# Side-chain swaps in a minibinder for an SMP-30/gluconolactonase/LRE-like protein

A phenylalanine stood out on one strand of the target, ringed by three leucines and a proline from the starting binder. The target was an SMP-30/Gluconolactonase/LRE-like region domain-containing protein from the PVC group, possibly a single domain of it, and the binder had 63 residues. All structures and effects on binding were computed, not measured.

Target: MFDLAGNLSLKVSDVTNSNGICWNAEATVMYYIDTPTKKILAYPFENETGEIGEPSMVVDTGKAGFAGSPDGMTIDAEGKLWVAMCHGGTVLRIDPLSGELLHQVDFPCVETTACAFGGPNLERLFVTTGLHKTLDEPDAGKVFLVDGLGVSGVPSFAYGK

Starting binder: MNYNFSKLQQVRLSDGTDALIAYDFDEDIYYLIYDLDKDEPEMVPIRIDLETGEIEKIEVLRR

Predicted starting complex, target first:
Amino acid sequence: MFDLAGNLSLKVSDVTNSNGICWNAEATVMYYIDTPTKKILAYPFENETGEIGEPSMVVDTGKAGFAGSPDGMTIDAEGKLWVAMCHGGTVLRIDPLSGELLHQVDFPCVETTACAFGGPNLERLFVTTGLHKTLDEPDAGKVFLVDGLGVSGVPSFAYGK
Amino acid sequence: MNYNFSKLQQVRLSDGTDALIAYDFDEDIYYLIYDLDKDEPEMVPIRIDLETGEIEKIEVLRR
């Protein structure tokens, strides 16, 4: 991977500062997390102009009784959202059309912060975690790998396409 | 090894490698995660030039 001087001669695709945002396959809807309100929103999206319309609510995770707050989010090839619930120790699979919980992955630490698909056929879910200020959680701060989900993610970019 | 990761993103390197970028906001360090098909993917600290996308492996001394 590295050049002869120990430096990478490689470039990466654009690194964004966004965490809780993704689009459906047609790029007609932008899903957005408003973490302080605990809501997941759907915005009509015009791909040609980047314009967004009036949002509708996918789910209010607080009113639905989920612990923590939605943080990082990605989408799978079936159009379902995967949402890391920070302070909640979970990643939730949510149907964005109904707001229903489809699947829940539990973790041994509460600060589950983001998730992304990777690996062969994008079938592996990688989950980042952070440190809780006061809990002594031996596995906190690891990147977890979840196999066997039976669903693939989607590519979020294409360098040099 | 107690990282404090706050984001995770799919990336593709200019050599065609599929990877992930994680960010440790306590240390302000990006990590490249690659060999995503292996039982234990590799994770190495990097510096990223955000204007060019060029990356450099760095050495991090842990106490």

Every swap was made in the binder, and the starting design served as the initial running best.

## Lys12, Val15 and Lys56

As a result of lysine in place of Arg12, valine in place of Asp15 and lysine in place of Glu56, predicted affinity fell sharply. Arg12 had paired its backbone with target Ser13 and rested against target Phe157, Asp15 had touched target Leu10, and Glu56 had lacked a steady partner. The variant could not be placed reliably, leaving the cause unresolved.

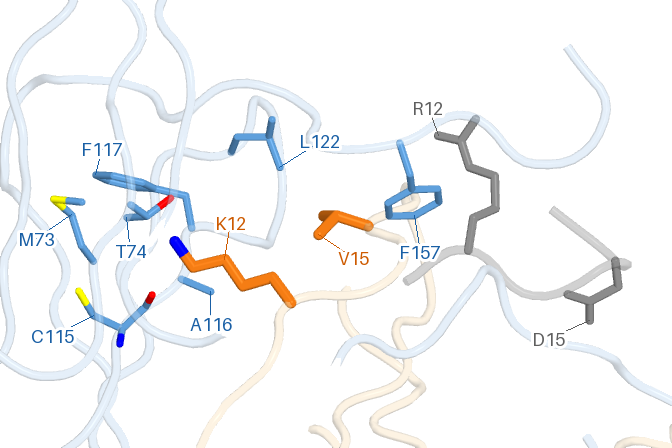
Lys12 and Val15, laid onto the earlier pose near target Phe117, Leu122 and Phe157, with old side chains gray, new ones orange and target residues blue. Each close-up shows one of several predicted models, with close polar atoms joined by dashes; the text goes by what most predictions agree on, which may be fewer bonds.

## Asn9, Phe20 and Glu50

Asparagine in place of Gln9, phenylalanine in place of Leu20 and glutamate in place of Leu50 produced looser predicted binding than the running best. Gln9, on the first strand, had hydrogen-bonded to the backbone of target Asp14 and Thr16. Asparagine, one carbon shorter, made neither bond. Glu50 gave up leucine's nonpolar contact with target Val15. These losses may have outweighed Phe20's added reach to target Ala116 and Gly118.

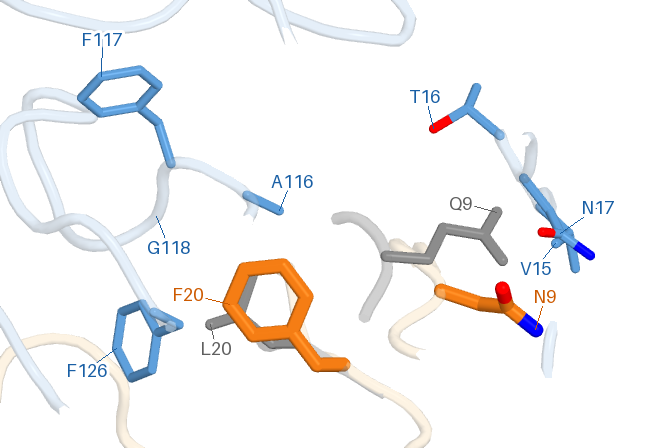
Asn9 and Phe20 with target Val15, Thr16, Ala116 and Phe126.

## Val22, Ile36 and Glu55

The variant with valine in place of Ala22, isoleucine in place of Leu36 and glutamate in place of Ile55 was predicted to bind far less strongly than the running best. Positions 22 and 36 kept their contacts. Ile55 had paired backbones with target Leu10 and nestled against target Leu10 and Val12, whereas Glu55 bonded to target Ser9 in a shifted pose. A charge plausibly suited that greasy patch poorly.

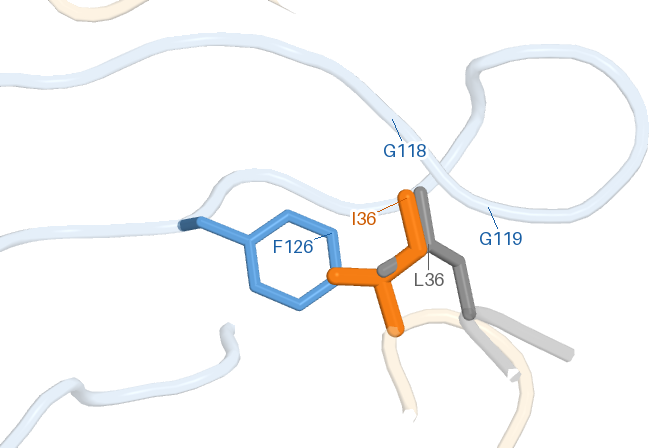
Ile36 with target Gly118, Gly119 and Phe126.

## Ala13, Ser15 and Pro55

Per the model, alanine in place of Leu13, serine in place of Asp15 and proline in place of Ile55 probably impaired recognition severely. The original residues had covered target Leu10 and Val12, and no dependable pose emerged without them. Alanine offers little nonpolar surface, and proline lacks the amide hydrogen used in strand pairing, so either could have contributed.

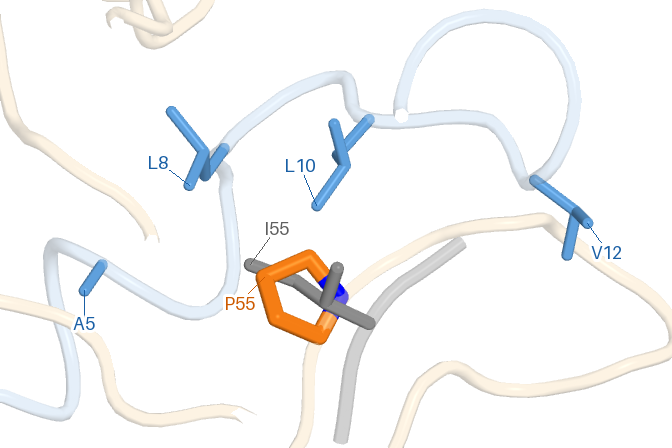
Pro55 with target Leu8, Leu10 and Val12.

## Met9, Glu34 and Tyr52

Following methionine in place of Gln9, glutamate in place of Tyr34 and tyrosine in place of Thr52, predicted binding was reduced. Methionine still touched target Val15 but, lacking glutamine's amide, lost the bonds to the target backbone. Neither of the other positions had a firm contact before or after, and the pose shifted.

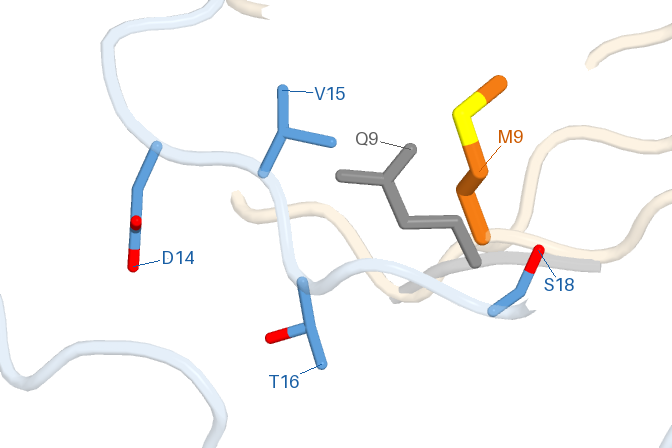
Met9 with target Asp14, Val15 and Thr16.

## Arg9, Leu12 and Ser36

The variant with arginine in place of Gln9, leucine in place of Arg12 and serine in place of Leu36 was a roughly equivalent binder in the prediction, and the running best was retained. In a shifted pose, Leu12 and Ser36 only grazed the target. Arg9, however, hydrogen-bonded to the backbone of target Asn17 and Ser18, and binder Lys7 and Ser14 found new backbone partners, perhaps compensating.

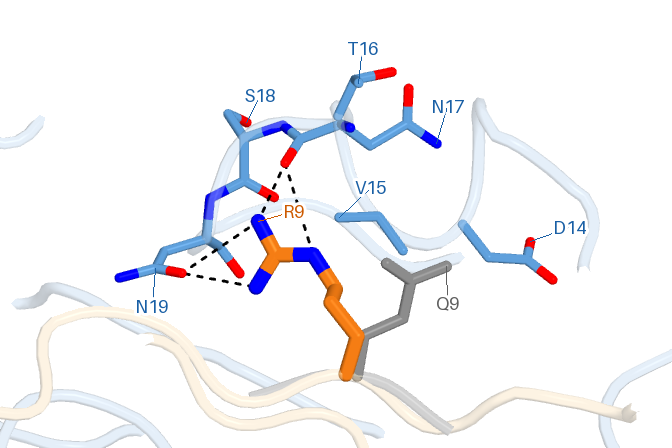
Arg9 with target Asp14, Asn17 and Ser18.

## Phe9, Gln20 and Tyr56

With phenylalanine in place of Gln9, glutamine in place of Leu20 and tyrosine in place of Glu56, predicted affinity dropped steeply. The model found no trustworthy arrangement. Removing the hydrogen-bonding amide at position 9 while making the neighbour of target Phe126 polar may have undermined two parts of the interface at once.

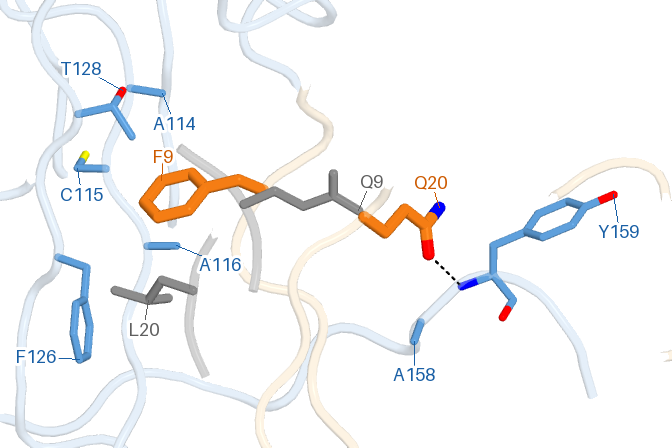
Phe9 and Gln20 with target Ala116, Phe126 and Tyr159.

## Ile8, Glu14 and Pro62

Isoleucine in place of Leu8, glutamate in place of Ser14 and proline in place of Arg62 produced tighter predicted binding, and all three were carried forward. Ile8 kept target Cys115, Ala116 and Thr128 while trading target Phe126 for Ala114. Its branching near the backbone generally favors strands and may have suited this one. Glu14 preserved the backbone pairing with target Lys11, whose charge it could complement, though it lost another bond there. Position 62 had no steady contact either way. No swap's share was isolated.

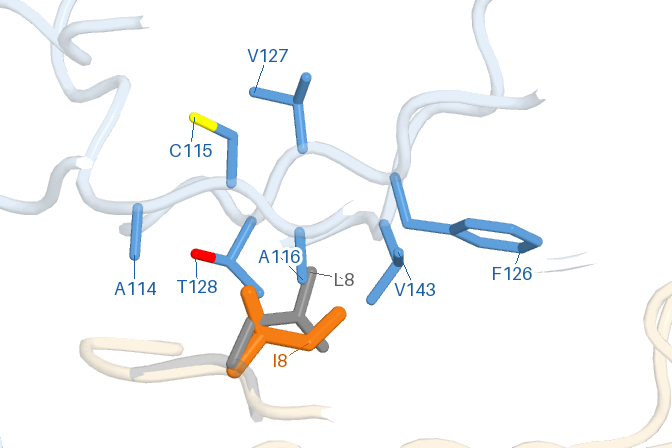
Ile8 with target Ala114, Cys115, Ala116 and Thr128.

## Glu2, Arg10 and Asp14

The variant with glutamate in place of Asn2, arginine in place of Gln10 and aspartate in place of Glu14 was predicted to bind less strongly than the running best. Gln10 had tied together the backbones of target Phe117, Val154 and Ser156, and Arg10 exchanged this network for target Thr16 and Leu122. Glu2 lost the bonds to target Pro138 and Ala140. Asp14's extra contacts around target Lys11 apparently did not make up the difference.

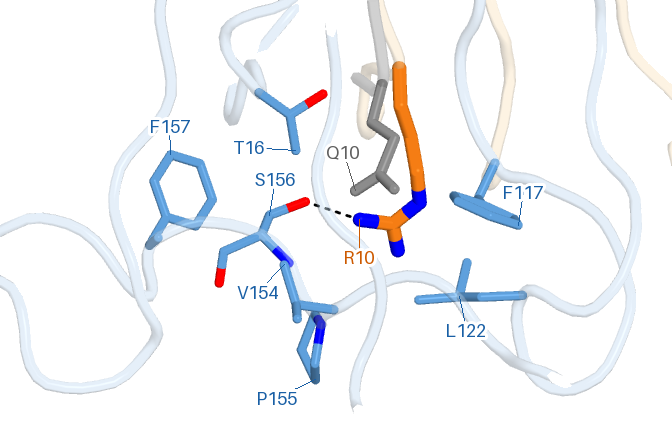
Arg10 with target Thr16, Phe117, Leu122 and Ser156.

## Asn7, Ala8 and Ile14

According to the model, asparagine in place of Lys7, alanine in place of Ile8 and isoleucine in place of Glu14 probably damaged recognition badly. Position 7 remained marginal. Ala8 merely brushed target Ala114 through Ala116, suggesting that a methyl group was too small to fill the space. Ile14 lost the pairing with target Lys11, and binder Gln9 lost its hydrogen bonds.

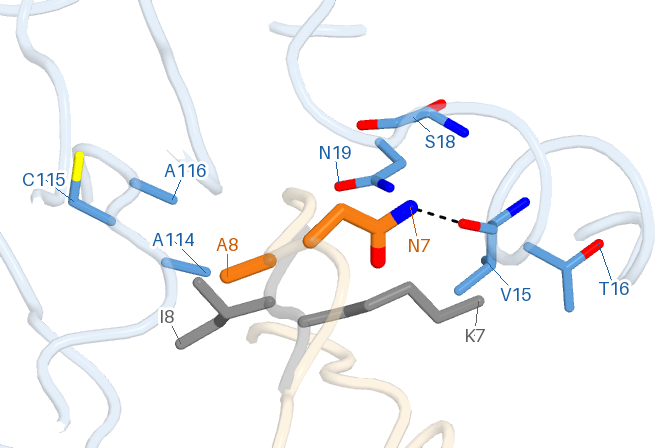
Ala8 and Asn7 with target Asn19, Ala114, Cys115 and Ala116.

## Gly4, Glu6 and Asn18

After glycine in place of Asn4, glutamate in place of Ser6 and asparagine in place of Asp18, predicted binding was reduced. Asn4, in the opening loop, had lain against target Gly130 and Leu131 and bonded to the latter's backbone. Glycine, with no side chain, kept only a faint touch. This seemed the likeliest cause, since the other two positions stayed peripheral.

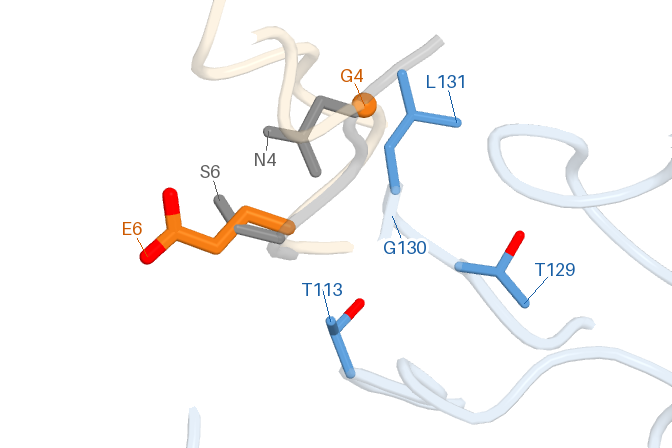
Glu6 and Gly4 with target Thr113, Gly130 and Leu131.

## Val8, Leu12 and Leu57

The variant with valine in place of Ile8, leucine in place of Arg12 and leucine in place of Lys57 was a weaker predicted binder than the running best. Val8 kept all of isoleucine's partners. Leu12 lost target Ser13 and Phe157 and met target Ala158 instead, while Leu57 left target Leu4. Binder Gln10 also shed part of its network. Leu12 had been tolerated alongside Arg9 and Ser36, so its effect may depend on context.

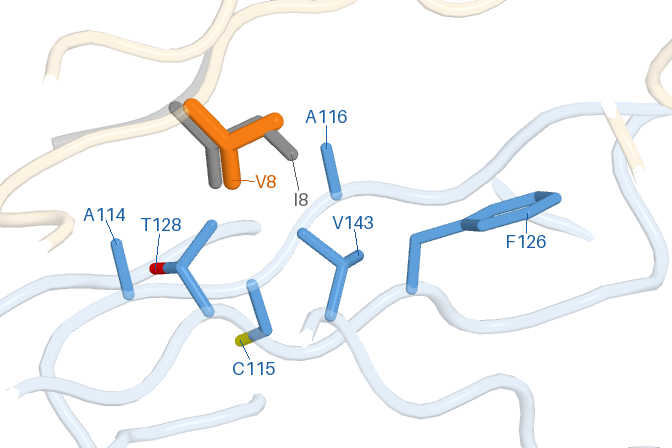
Val8 with target Ala114, Cys115, Ala116 and Thr128.

## Trp2, Phe9 and Trp53

As a result of tryptophan in place of Asn2, phenylalanine in place of Gln9 and tryptophan in place of Gly53, predicted affinity decreased. The rings found surfaces to lean on: target Leu131 for Trp2, Asn17 for Phe9, and Val12 and Val15 for Trp53. Yet each position lost its hydrogen bonding to the target backbone, including Gly53's pairing with target Val12. Bulk appeared a poor substitute.

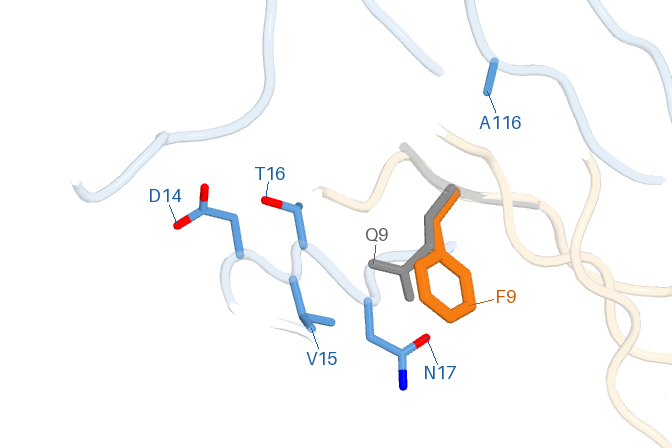
Phe9 with target Asp14, Thr16 and Asn17.

## Phe2, His5 and Tyr13

Phenylalanine in place of Asn2, histidine in place of Phe5 and tyrosine in place of Leu13 produced far looser predicted binding. Phe5 had sat among target Thr128, Gly141, Lys142 and Val143, with its backbone bonded to target Thr113 and Thr129. The smaller, more polar histidine hardly engaged, suggesting a preference for a nonpolar ring. Position 2 also lost its bonds, and Tyr13 moved from target Val12 to Leu10 as neighbouring backbone pairings broke.

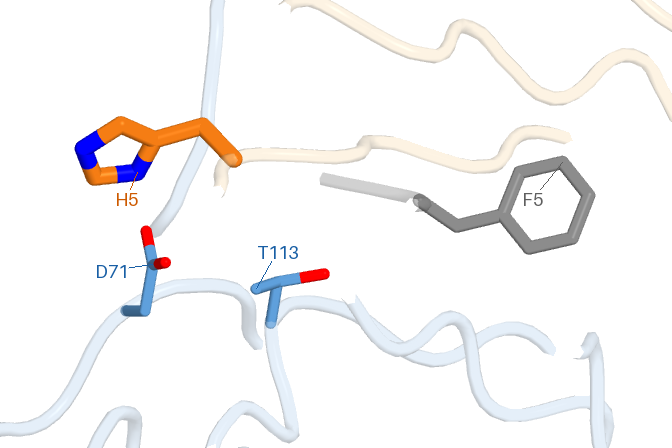
His5 with target Asp71 and Thr113, the old binder laid onto the new pose.

## Trp20, Ser37 and Val38

The variant with tryptophan in place of Leu20, serine in place of Asp37 and valine in place of Lys38 was expected to bind much less strongly than the running best. The old residues had met target Phe126, Pro120 and Arg124, respectively. Tryptophan may have crowded the space beside target Phe126, but without a credible pose this remained conjecture.

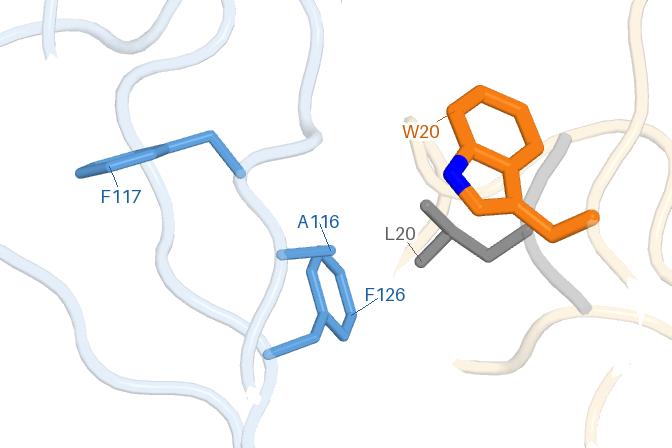
Trp20 with target Ala116, Phe117 and Phe126.

## Leu8, Glu18 and Glu38

Per the model, leucine in place of Ile8, glutamate in place of Asp18 and glutamate in place of Lys38 probably impaired recognition. Leu8 returned to target Phe126 and abandoned target Ala114. Glu18 stayed peripheral, and Glu38 kept the backbone bond to target Arg124. The result fitted a preference for isoleucine at position 8 without proving it.

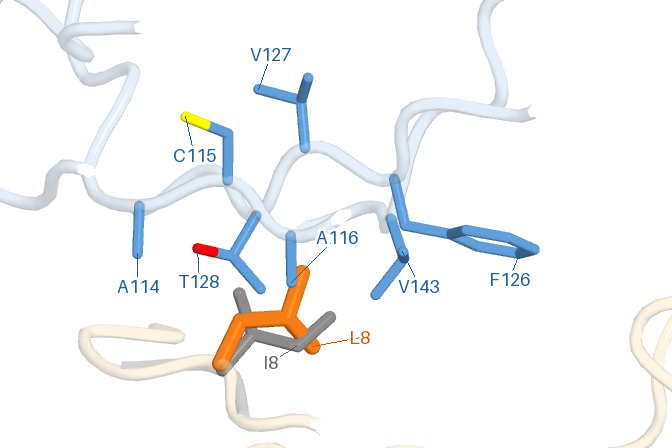
Leu8 with target Ala114, Ala116, Phe126 and Thr128.

## Gln2, Glu37 and Pro61

Following glutamine in place of Asn2, glutamate in place of Asp37 and proline in place of Leu61, predicted binding was enhanced, and this variant became the running best. Gln2 kept the bond to target Ala140, exchanged target Pro138 for Glu137 and added contact with target Leu131, plausibly through its extra length. Glu37 stayed against target Pro120 and gained a backbone bond to target Arg124. Position 61 had no steady partner before or after.

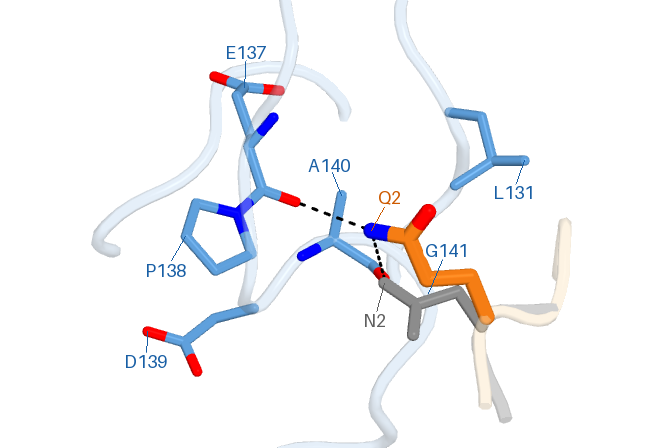
Gln2 with target Leu131, Glu137 and Ala140.

## Glu2, Asp37 and Leu61

The variant with glutamate in place of Gln2, aspartate in place of Glu37 and leucine in place of Pro61 was a weaker predicted binder than the running best. Glu2 lost both hydrogen bonds and only skimmed target Leu131. Glutamate matches glutamine in size but cannot donate to backbone carbonyls, a plausible explanation. Asp37 also lost the bond to target Arg124, while Leu61 stayed uninvolved.

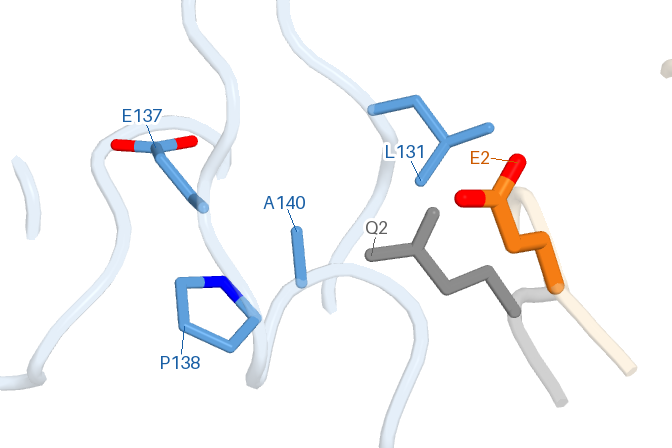
Glu2 with target Leu131, Glu137 and Ala140.

## Lys33, Ile41 and Tyr57

With lysine in place of Ile33, isoleucine in place of Pro41 and tyrosine in place of Lys57, predicted affinity decreased. Charged Lys33 gave up the nonpolar contact with target Val143. Ile41 picked that residue up, and Tyr57 reached target Phe2 and Leu4. However, the pose shifted and binder Gln9 and Gln10 each lost a hydrogen bond, which may have outweighed the new packing.

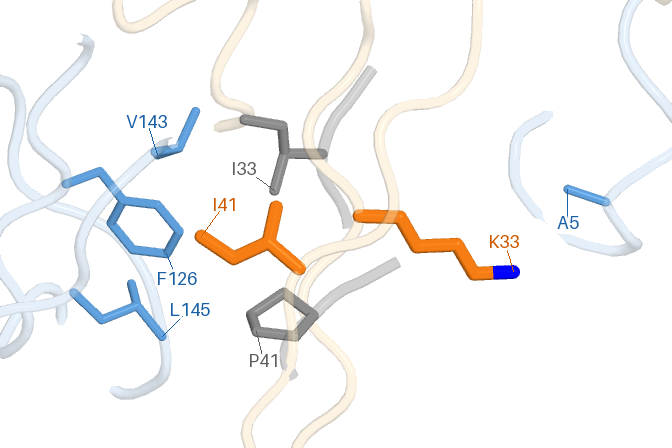
Ile41 and Lys33 with target Phe126, Val143 and Leu145.

## What the predictions favor

The overall best carried Gln2, Ile8, Glu14, Glu37, Pro61 and Pro62. It had a confidently modelled interface and was predicted to bind far better than the start.

Final binder: MQYNFSKIQQVRLEDGTDALIAYDFDEDIYYLIYDLEKDEPEMVPIRIDLETGEIEKIEVPPR

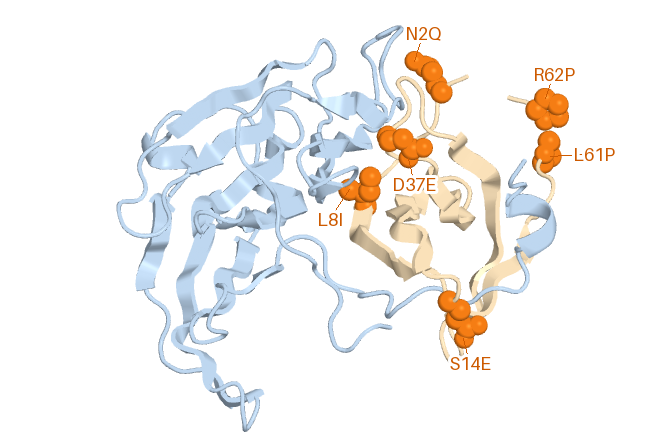
The final complex, with the target pale blue, the binder pale orange and side chains that differ from the start as orange spheres.

Because swaps came in threes, preferences at single positions remained inferences. The predictions favored nonpolar side chains over the target's strands: Phe5 at target Thr128 and Val143, Ile8 at target Ala114 through Ala116, and Leu20, Ile33 and Pro41 around target Phe126 and Val143. Leu13 and Ile55 similarly covered target Val12.

Exposed target backbone was best served by neutral amides at binder positions 2, 4, 9 and 10, although arginine at 9 was tolerated in one combination. Binder positions 12, 14, 53 and 55 paired backbones with target Leu10 through Ser13, and the loop from 36 to 38 held target Arg124.

The predictions argued against charges at binder positions 33 and 55, alanine at 8, histidine at 5, proline in the paired strand, and glutamate or aromatic rings where an amide had bonded to the target backbone.